# Side-chain replacements in a minibinder against a GntR family regulator

The target is a GntR family transcriptional regulator from Micrococcales.

Target sequence: MRTSTGPAARQAAYEKIRDLVLTDPAVQGTFLTEANLVDVIGLSRTPIREALIMLDAEGFVELIAHRGAYVPPSSGREIRDTLEVRQLIEIEAARKILSNGEVPVEEMRRLLHEQDALTVSEDNIPEFIAIDQMFHAAMVAAARNSVMTDIYMRLRVKHVRFGISATWTSTSRPDEVLVEHARILDALEARSIEDAIAAISAHIANTQALLLRGVDD

Starting binder: MDYFEKFEKEMLKILEKMYKKFGDNEEFRELFEKAKEKVGKNALEFFKLYYEILAKFLASDPKAAFFIL

Every structure and change in binding described here comes from computational prediction, not from measurement.

## The N-terminal end

Step 1 pairs Y3N with A43I and is predicted to be neutral. Binder Y3 rests on target A138 and A141, whereas the smaller asparagine finds no lasting partner. In helix 3, isoleucine leans on target M134, which alanine only grazes. A lost contact and a new one may cancel, and the starting design remains the running best.

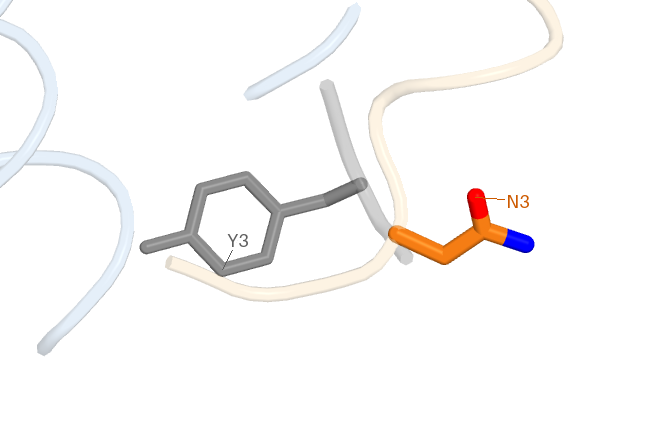
Y3N, with the old binder overlaid on the new pose, the old side chain gray and the new one orange; target residues, blue in close-ups, are too distant to appear here. The close-ups each come from a single predicted structure, whose polar contacts are dashed; the description keeps to bonds found in a majority of the models.

Step 2, F4K, gives a predicted gain. Phenylalanine lies against target E107, M134, A137 and A138, and lysine trades that packing for a salt bridge with E107. Binder Y3 also picks up a hydrogen bond to the same glutamate, which suggests that this carboxylate prefers polar partners to a bare ring. F4K is carried forward.

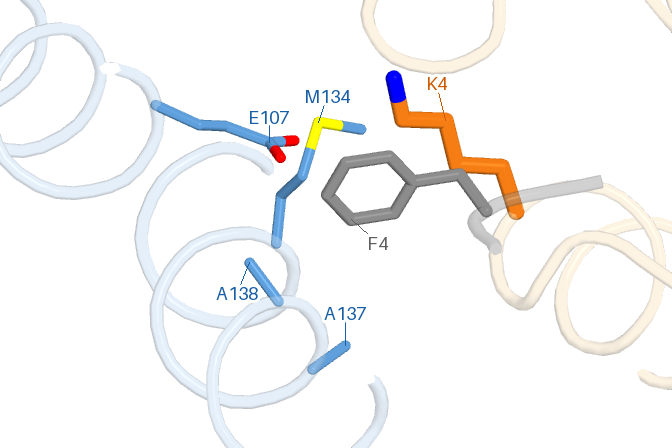
F4K with target E107, M134, A137 and A138.

## Helix 4 and the faces of helices 1 and 3

In step 3, F66L and F67L together leave predicted binding about the same. Binder position 66 keeps target I125 and adds I129, while position 67 keeps target W168 and adds T169 and L211. Leucines seem to be adequate hydrophobic substitutes, but touching more residues brings no evident advantage. Neither is kept.

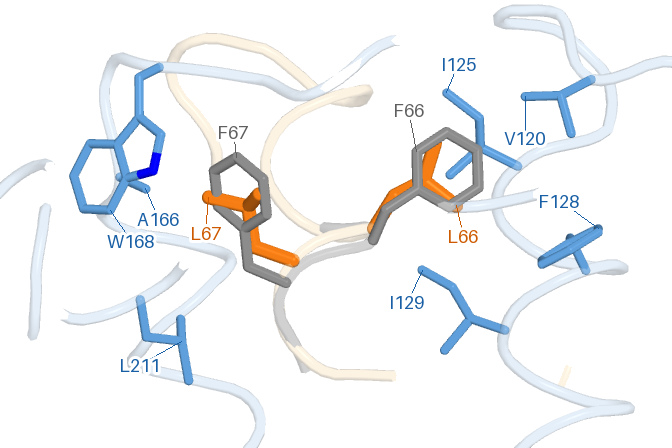
F66L and F67L among target V120, I125, F128, I129, A166, W168 and L211.

Step 4 combines E10Q with F66A, and the predicted effect is negative. Glutamine still touches target M153 but, being uncharged, loses the glutamate's salt bridge with target R154. Alanine is too short to maintain the phenylalanine's contact with target I125. Either loss could matter, and the F4K design stays the running best.

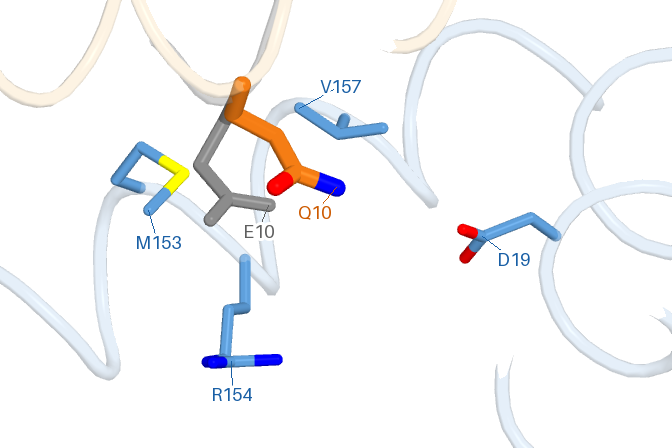
E10Q with target D19, M153, R154 and V157.

Y51W and E52F, in step 5, are predicted to be deleterious. Tryptophan covers the same target residues as tyrosine (P126, I129, A130, Q133 and V160) and adds a hydrogen bond to Q133. Binder position 52 meets target P126 either way. Nearby, however, binder L44 loses target A130 and I131, so the bulkier pair may disturb the seating of helix 3. Both are dropped.

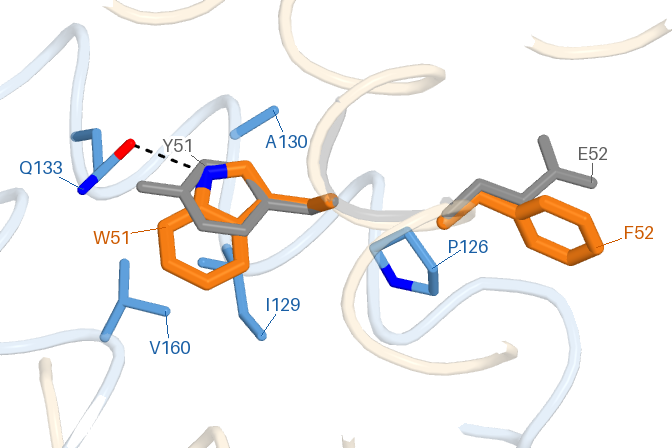
Y51W and E52F beside target P126, I129, A130, Q133 and V160.

Step 6 tries S60N, in the loop before helix 4, with a neutral predicted effect. Serine only brushes target I164 and A166. Asparagine makes a main-chain hydrogen bond with target I164 and also bonds to the backbone of S165. Such bonds may do little more than replace bonds to water, and the serine stays.

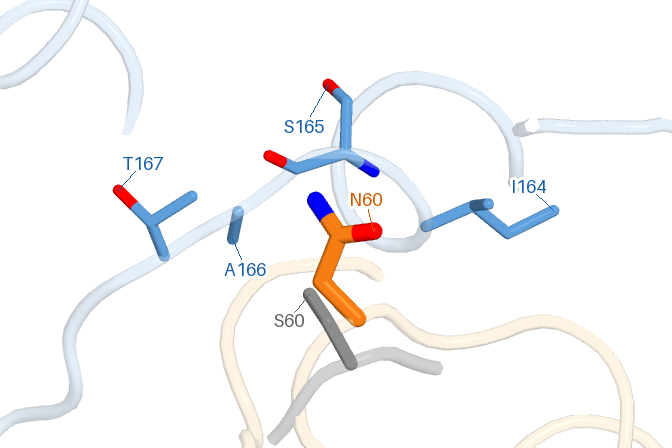
S60N alongside target I164, S165, A166 and T167.

Step 7, Y51H with L69H, brings a predicted loss. Binder H51 retains most of the tyrosine's contacts and hydrogen-bonds to target Q133, though it no longer reaches V160. The C-terminus changes more. Binder L69 nestles among target F128, I129, D132 and V177, with its backbone bonded to target R86 and H203, and histidine holds none of these. A polar ring plausibly suits that largely hydrophobic site poorly, but neither replacement is tested alone. The running best is unchanged.

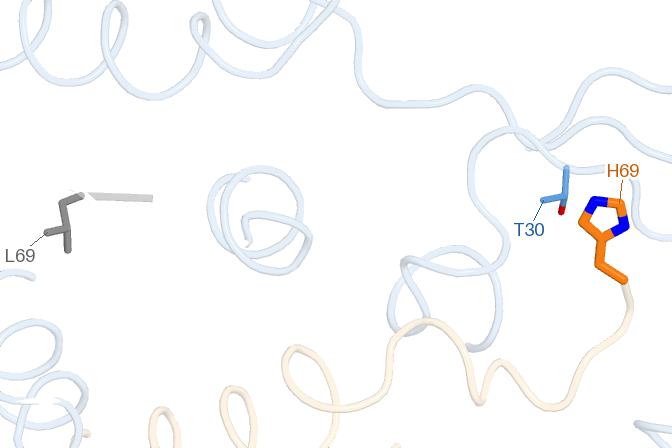
L69H near target T30, with the old binder overlaid on the new pose.

## Along helix 1

Step 8 introduces K4Y and E10F, for a large predicted gain. Tyrosine exchanges the lysine's salt bridge for a hydrogen bond to target E107, and its ring covers target M134, A137 and A138, as the original phenylalanine does. Binder F10 gives up the glutamate's salt bridge with target R154 and lies across M153, R154 and V157. Binder M1 also settles against target A141 and A142.

Tyrosine appears to offer packing and a polar partner at once, while phenylalanine can use the nonpolar stretch of the arginine side chain. Their shares of the gain cannot be separated, and both enter the running best.

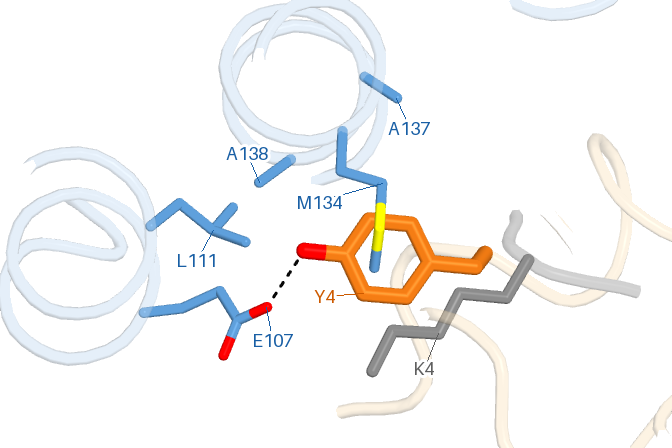
K4Y with target E107, L111, M134, A137 and A138.

## From helix 3 to the C-terminus

Step 9 repeats S60N on this new background, where it is predicted to be neutral. Asparagine turns a glancing contact with target I164, S165 and A166 into a hydrogen bond to the I164 backbone. Again an added bond in this loop makes no clear difference, and it is not kept.

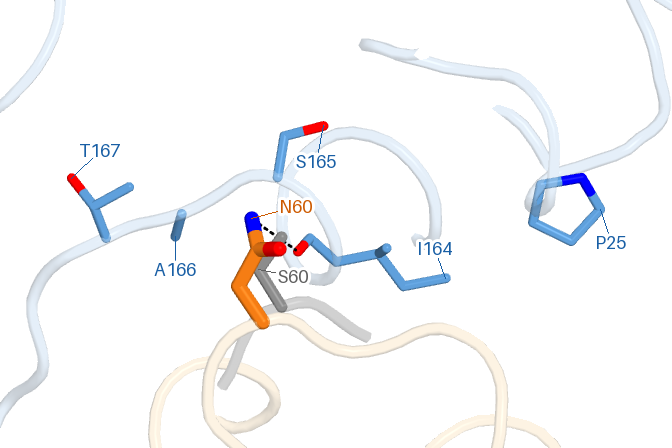
S60N with target P25, I164, S165, A166 and T167.

For F66V and F67N in step 10, there is neither a predicted gain nor a loss. The pose nevertheless shifts. Binder F66 sits among target V120, I125, F128 and P174, whereas valine meets target Y70. Binder F67 contacts target A166 and L211 and bonds through its backbone to H159, whereas asparagine just skims target I64. The contacts do not explain why so much rearrangement costs so little. The running best keeps both phenylalanines.

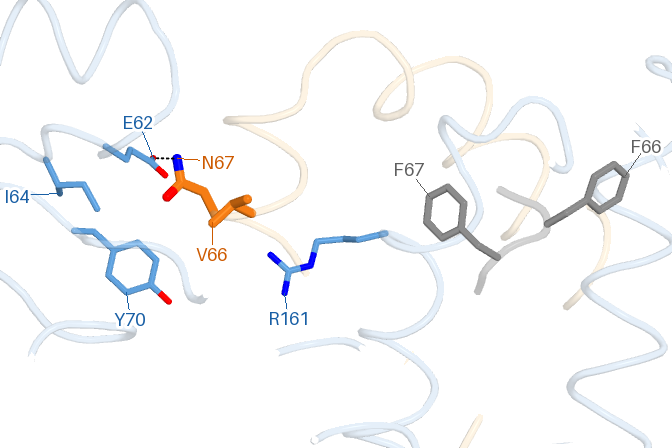
F66V and F67N with target E62, I64, Y70 and R161, the old binder overlaid on the new pose.

Step 11 makes K48E and Y51F, and the predicted effect is strongly negative. The variant cannot be placed reliably on the target, so only the old contacts offer clues. Binder K48 forms a salt bridge with target E127, which a glutamate would be expected to repel. Binder Y51 lies over target P126, I129, A130 and Q133, and phenylalanine removes its hydroxyl. Charge reversal is a plausible cause, but the hydroxyl may matter too. Both are discarded.

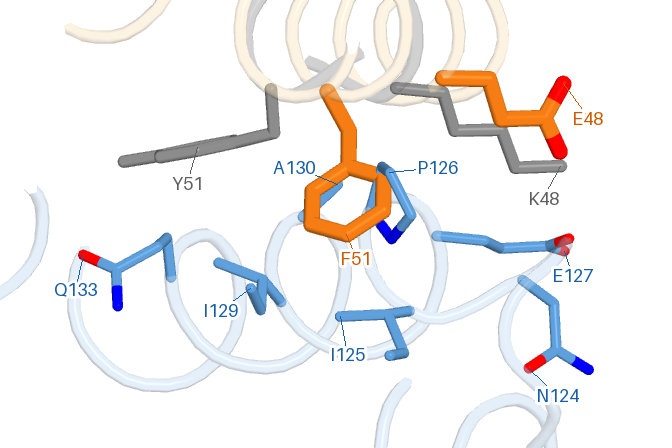
K48E and Y51F, with the variant overlaid on the earlier design's pose, near target P126, E127, I129, A130 and Q133.

A65L and F67L, in step 12, are predicted to be strongly beneficial. Binder A65 hardly reaches target I129, while leucine presses against both I125 and I129. Binder L67 preserves the backbone hydrogen bond to target H159 and the contact with L211, exchanging target A166 for G163, W168 and L210. Better hydrophobic fit is a reasonable inference. F67L also belongs to the neutral pair in step 3, but with a different partner and background, so A65L cannot take sole credit. Both are carried forward.

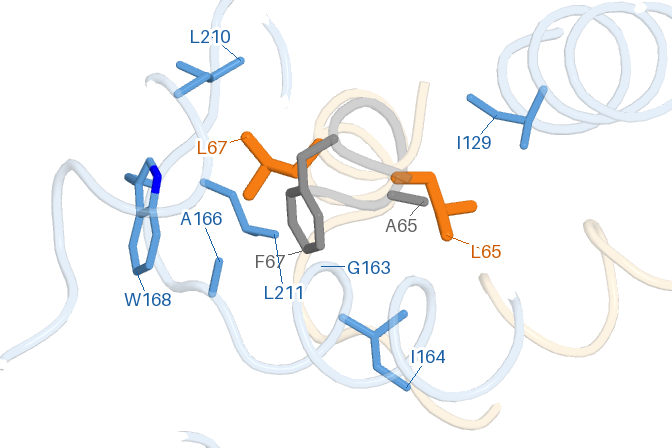
A65L and F67L among target I129, G163, I164, A166, W168, L210 and L211.

## The helix 1 tip and the helix 3 face

Step 13 is Y4H alone, and it produces a large predicted loss. Tyrosine hydrogen-bonds to target E107 and covers M134, A137 and A138, while histidine makes only marginal contact with E107 and M134. Binder M1 and Y3 lose contacts as well. The shorter ring apparently cannot span the site, loosening the neighbouring N-terminus, so Y4 stays.

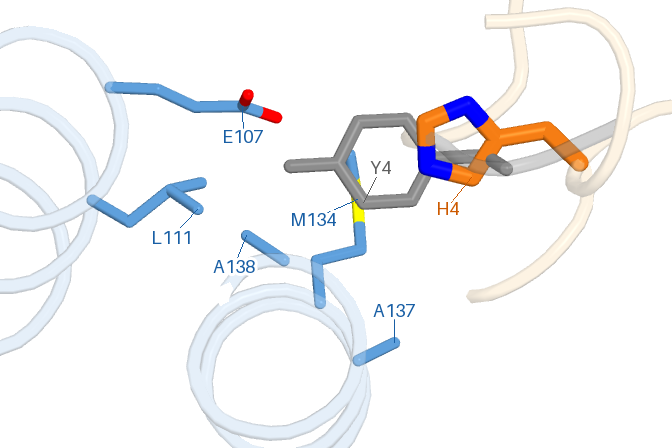
Y4H with target E107, L111, M134, A137 and A138.

In step 14, Y4A with Y51L is predicted to be strongly deleterious. Alanine keeps none of the contacts of binder Y4. Leucine at binder position 51 holds target P126, I129 and A130 and adds V160, but loses both packing and a hydrogen bond with Q133. Step 13 suggests that removing Y4 could be enough, leaving the cost of Y51L uncertain. Neither is adopted.

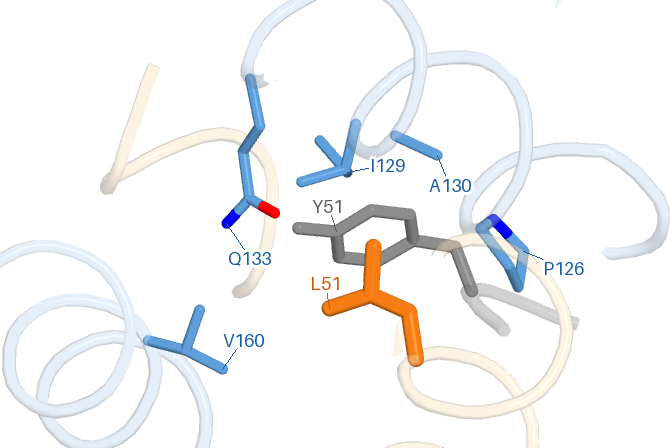
Y51L with target P126, I129, A130, Q133 and V160.

Step 15 combines Y4E and K6R, with a strongly negative predicted effect. Glutamate puts a negative charge beside target E107, where tyrosine offers a hydrogen bond. Arginine preserves the lysine's salt bridge with target D150 but not its packing against S146, T149 and M153. Repulsion and lost packing may both contribute, and the running best stands.

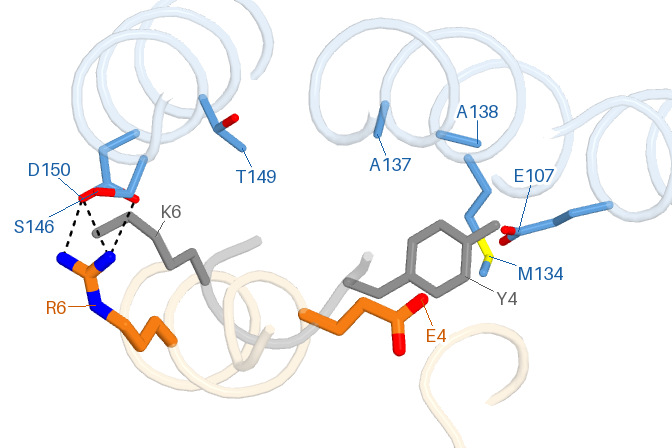
Y4E and K6R with target E107, M134, A137, A138, S146, T149 and D150.

## Both ends of helix 4

Step 16, P62W with I68L, results in a predicted loss. Proline scarcely meets target I125, whereas tryptophan contacts S121, E122 and I125 and hydrogen-bonds to E122. Meanwhile, binder K63 loses its salt bridge with target E122 and its contact with I125. Binder L68 keeps the isoleucine's packing against target I129, H159 and V160 and its backbone bond to Q133, but loses the one to R156. The tryptophan may displace a useful neighbour, or the leucine may shift the backbone. Neither is kept.

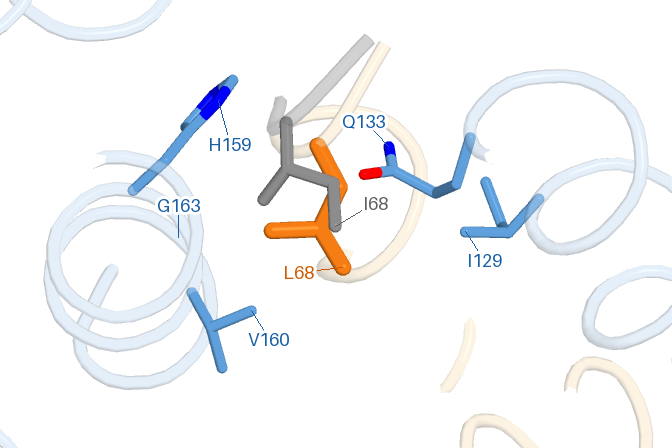
I68L with target I129, Q133, H159, V160 and G163.

## The whole interface

The overall best is the design from step 12. It differs from the start by F4Y, E10F, A65L and F67L, and shows a large predicted gain with a confidently modelled interface.

Best design: MDYYEKFEKFMLKILEKMYKKFGDNEEFRELFEKAKEKVGKNALEFFKLYYEILAKFLASDPKALFLIL

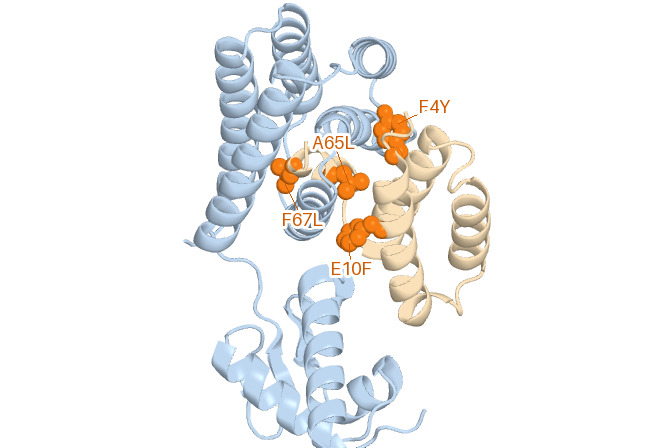
The whole final complex, with the target pale blue, the binder pale orange and side chains that differ from the start as orange spheres.

On helix 1, the predictions favor a residue at binder position 4 that gives target E107 a polar partner. Lysine outranks phenylalanine, and the best design uses tyrosine, which also covers target M134, A137 and A138. Variants with histidine, alanine or glutamate there all show large predicted losses. Binder F10, against target M153, R154 and V157, is favored in combination with Y4.

On helix 3, they favor keeping binder K48 opposite target E127 and Y51 beside target Q133. Every variant replacing Y51 fares worse, although each carries a second replacement.

Around helix 4, they favor hydrophobic side chains: binder L65 against target I125 and I129, together with binder L67 against target W168, L210 and L211. Binder position 66 tolerates leucine or valine in the pairs tried, while I68 and L69 are best left in place, since both change only in losing pairs.

Overall, the predictions argue against acidic residues facing target E107 or E127, a polar side chain at binder position 69, and added bulk that costs a neighbour its contacts. An extra hydrogen bond, as at binder position 60, is not by itself enough for a predicted gain.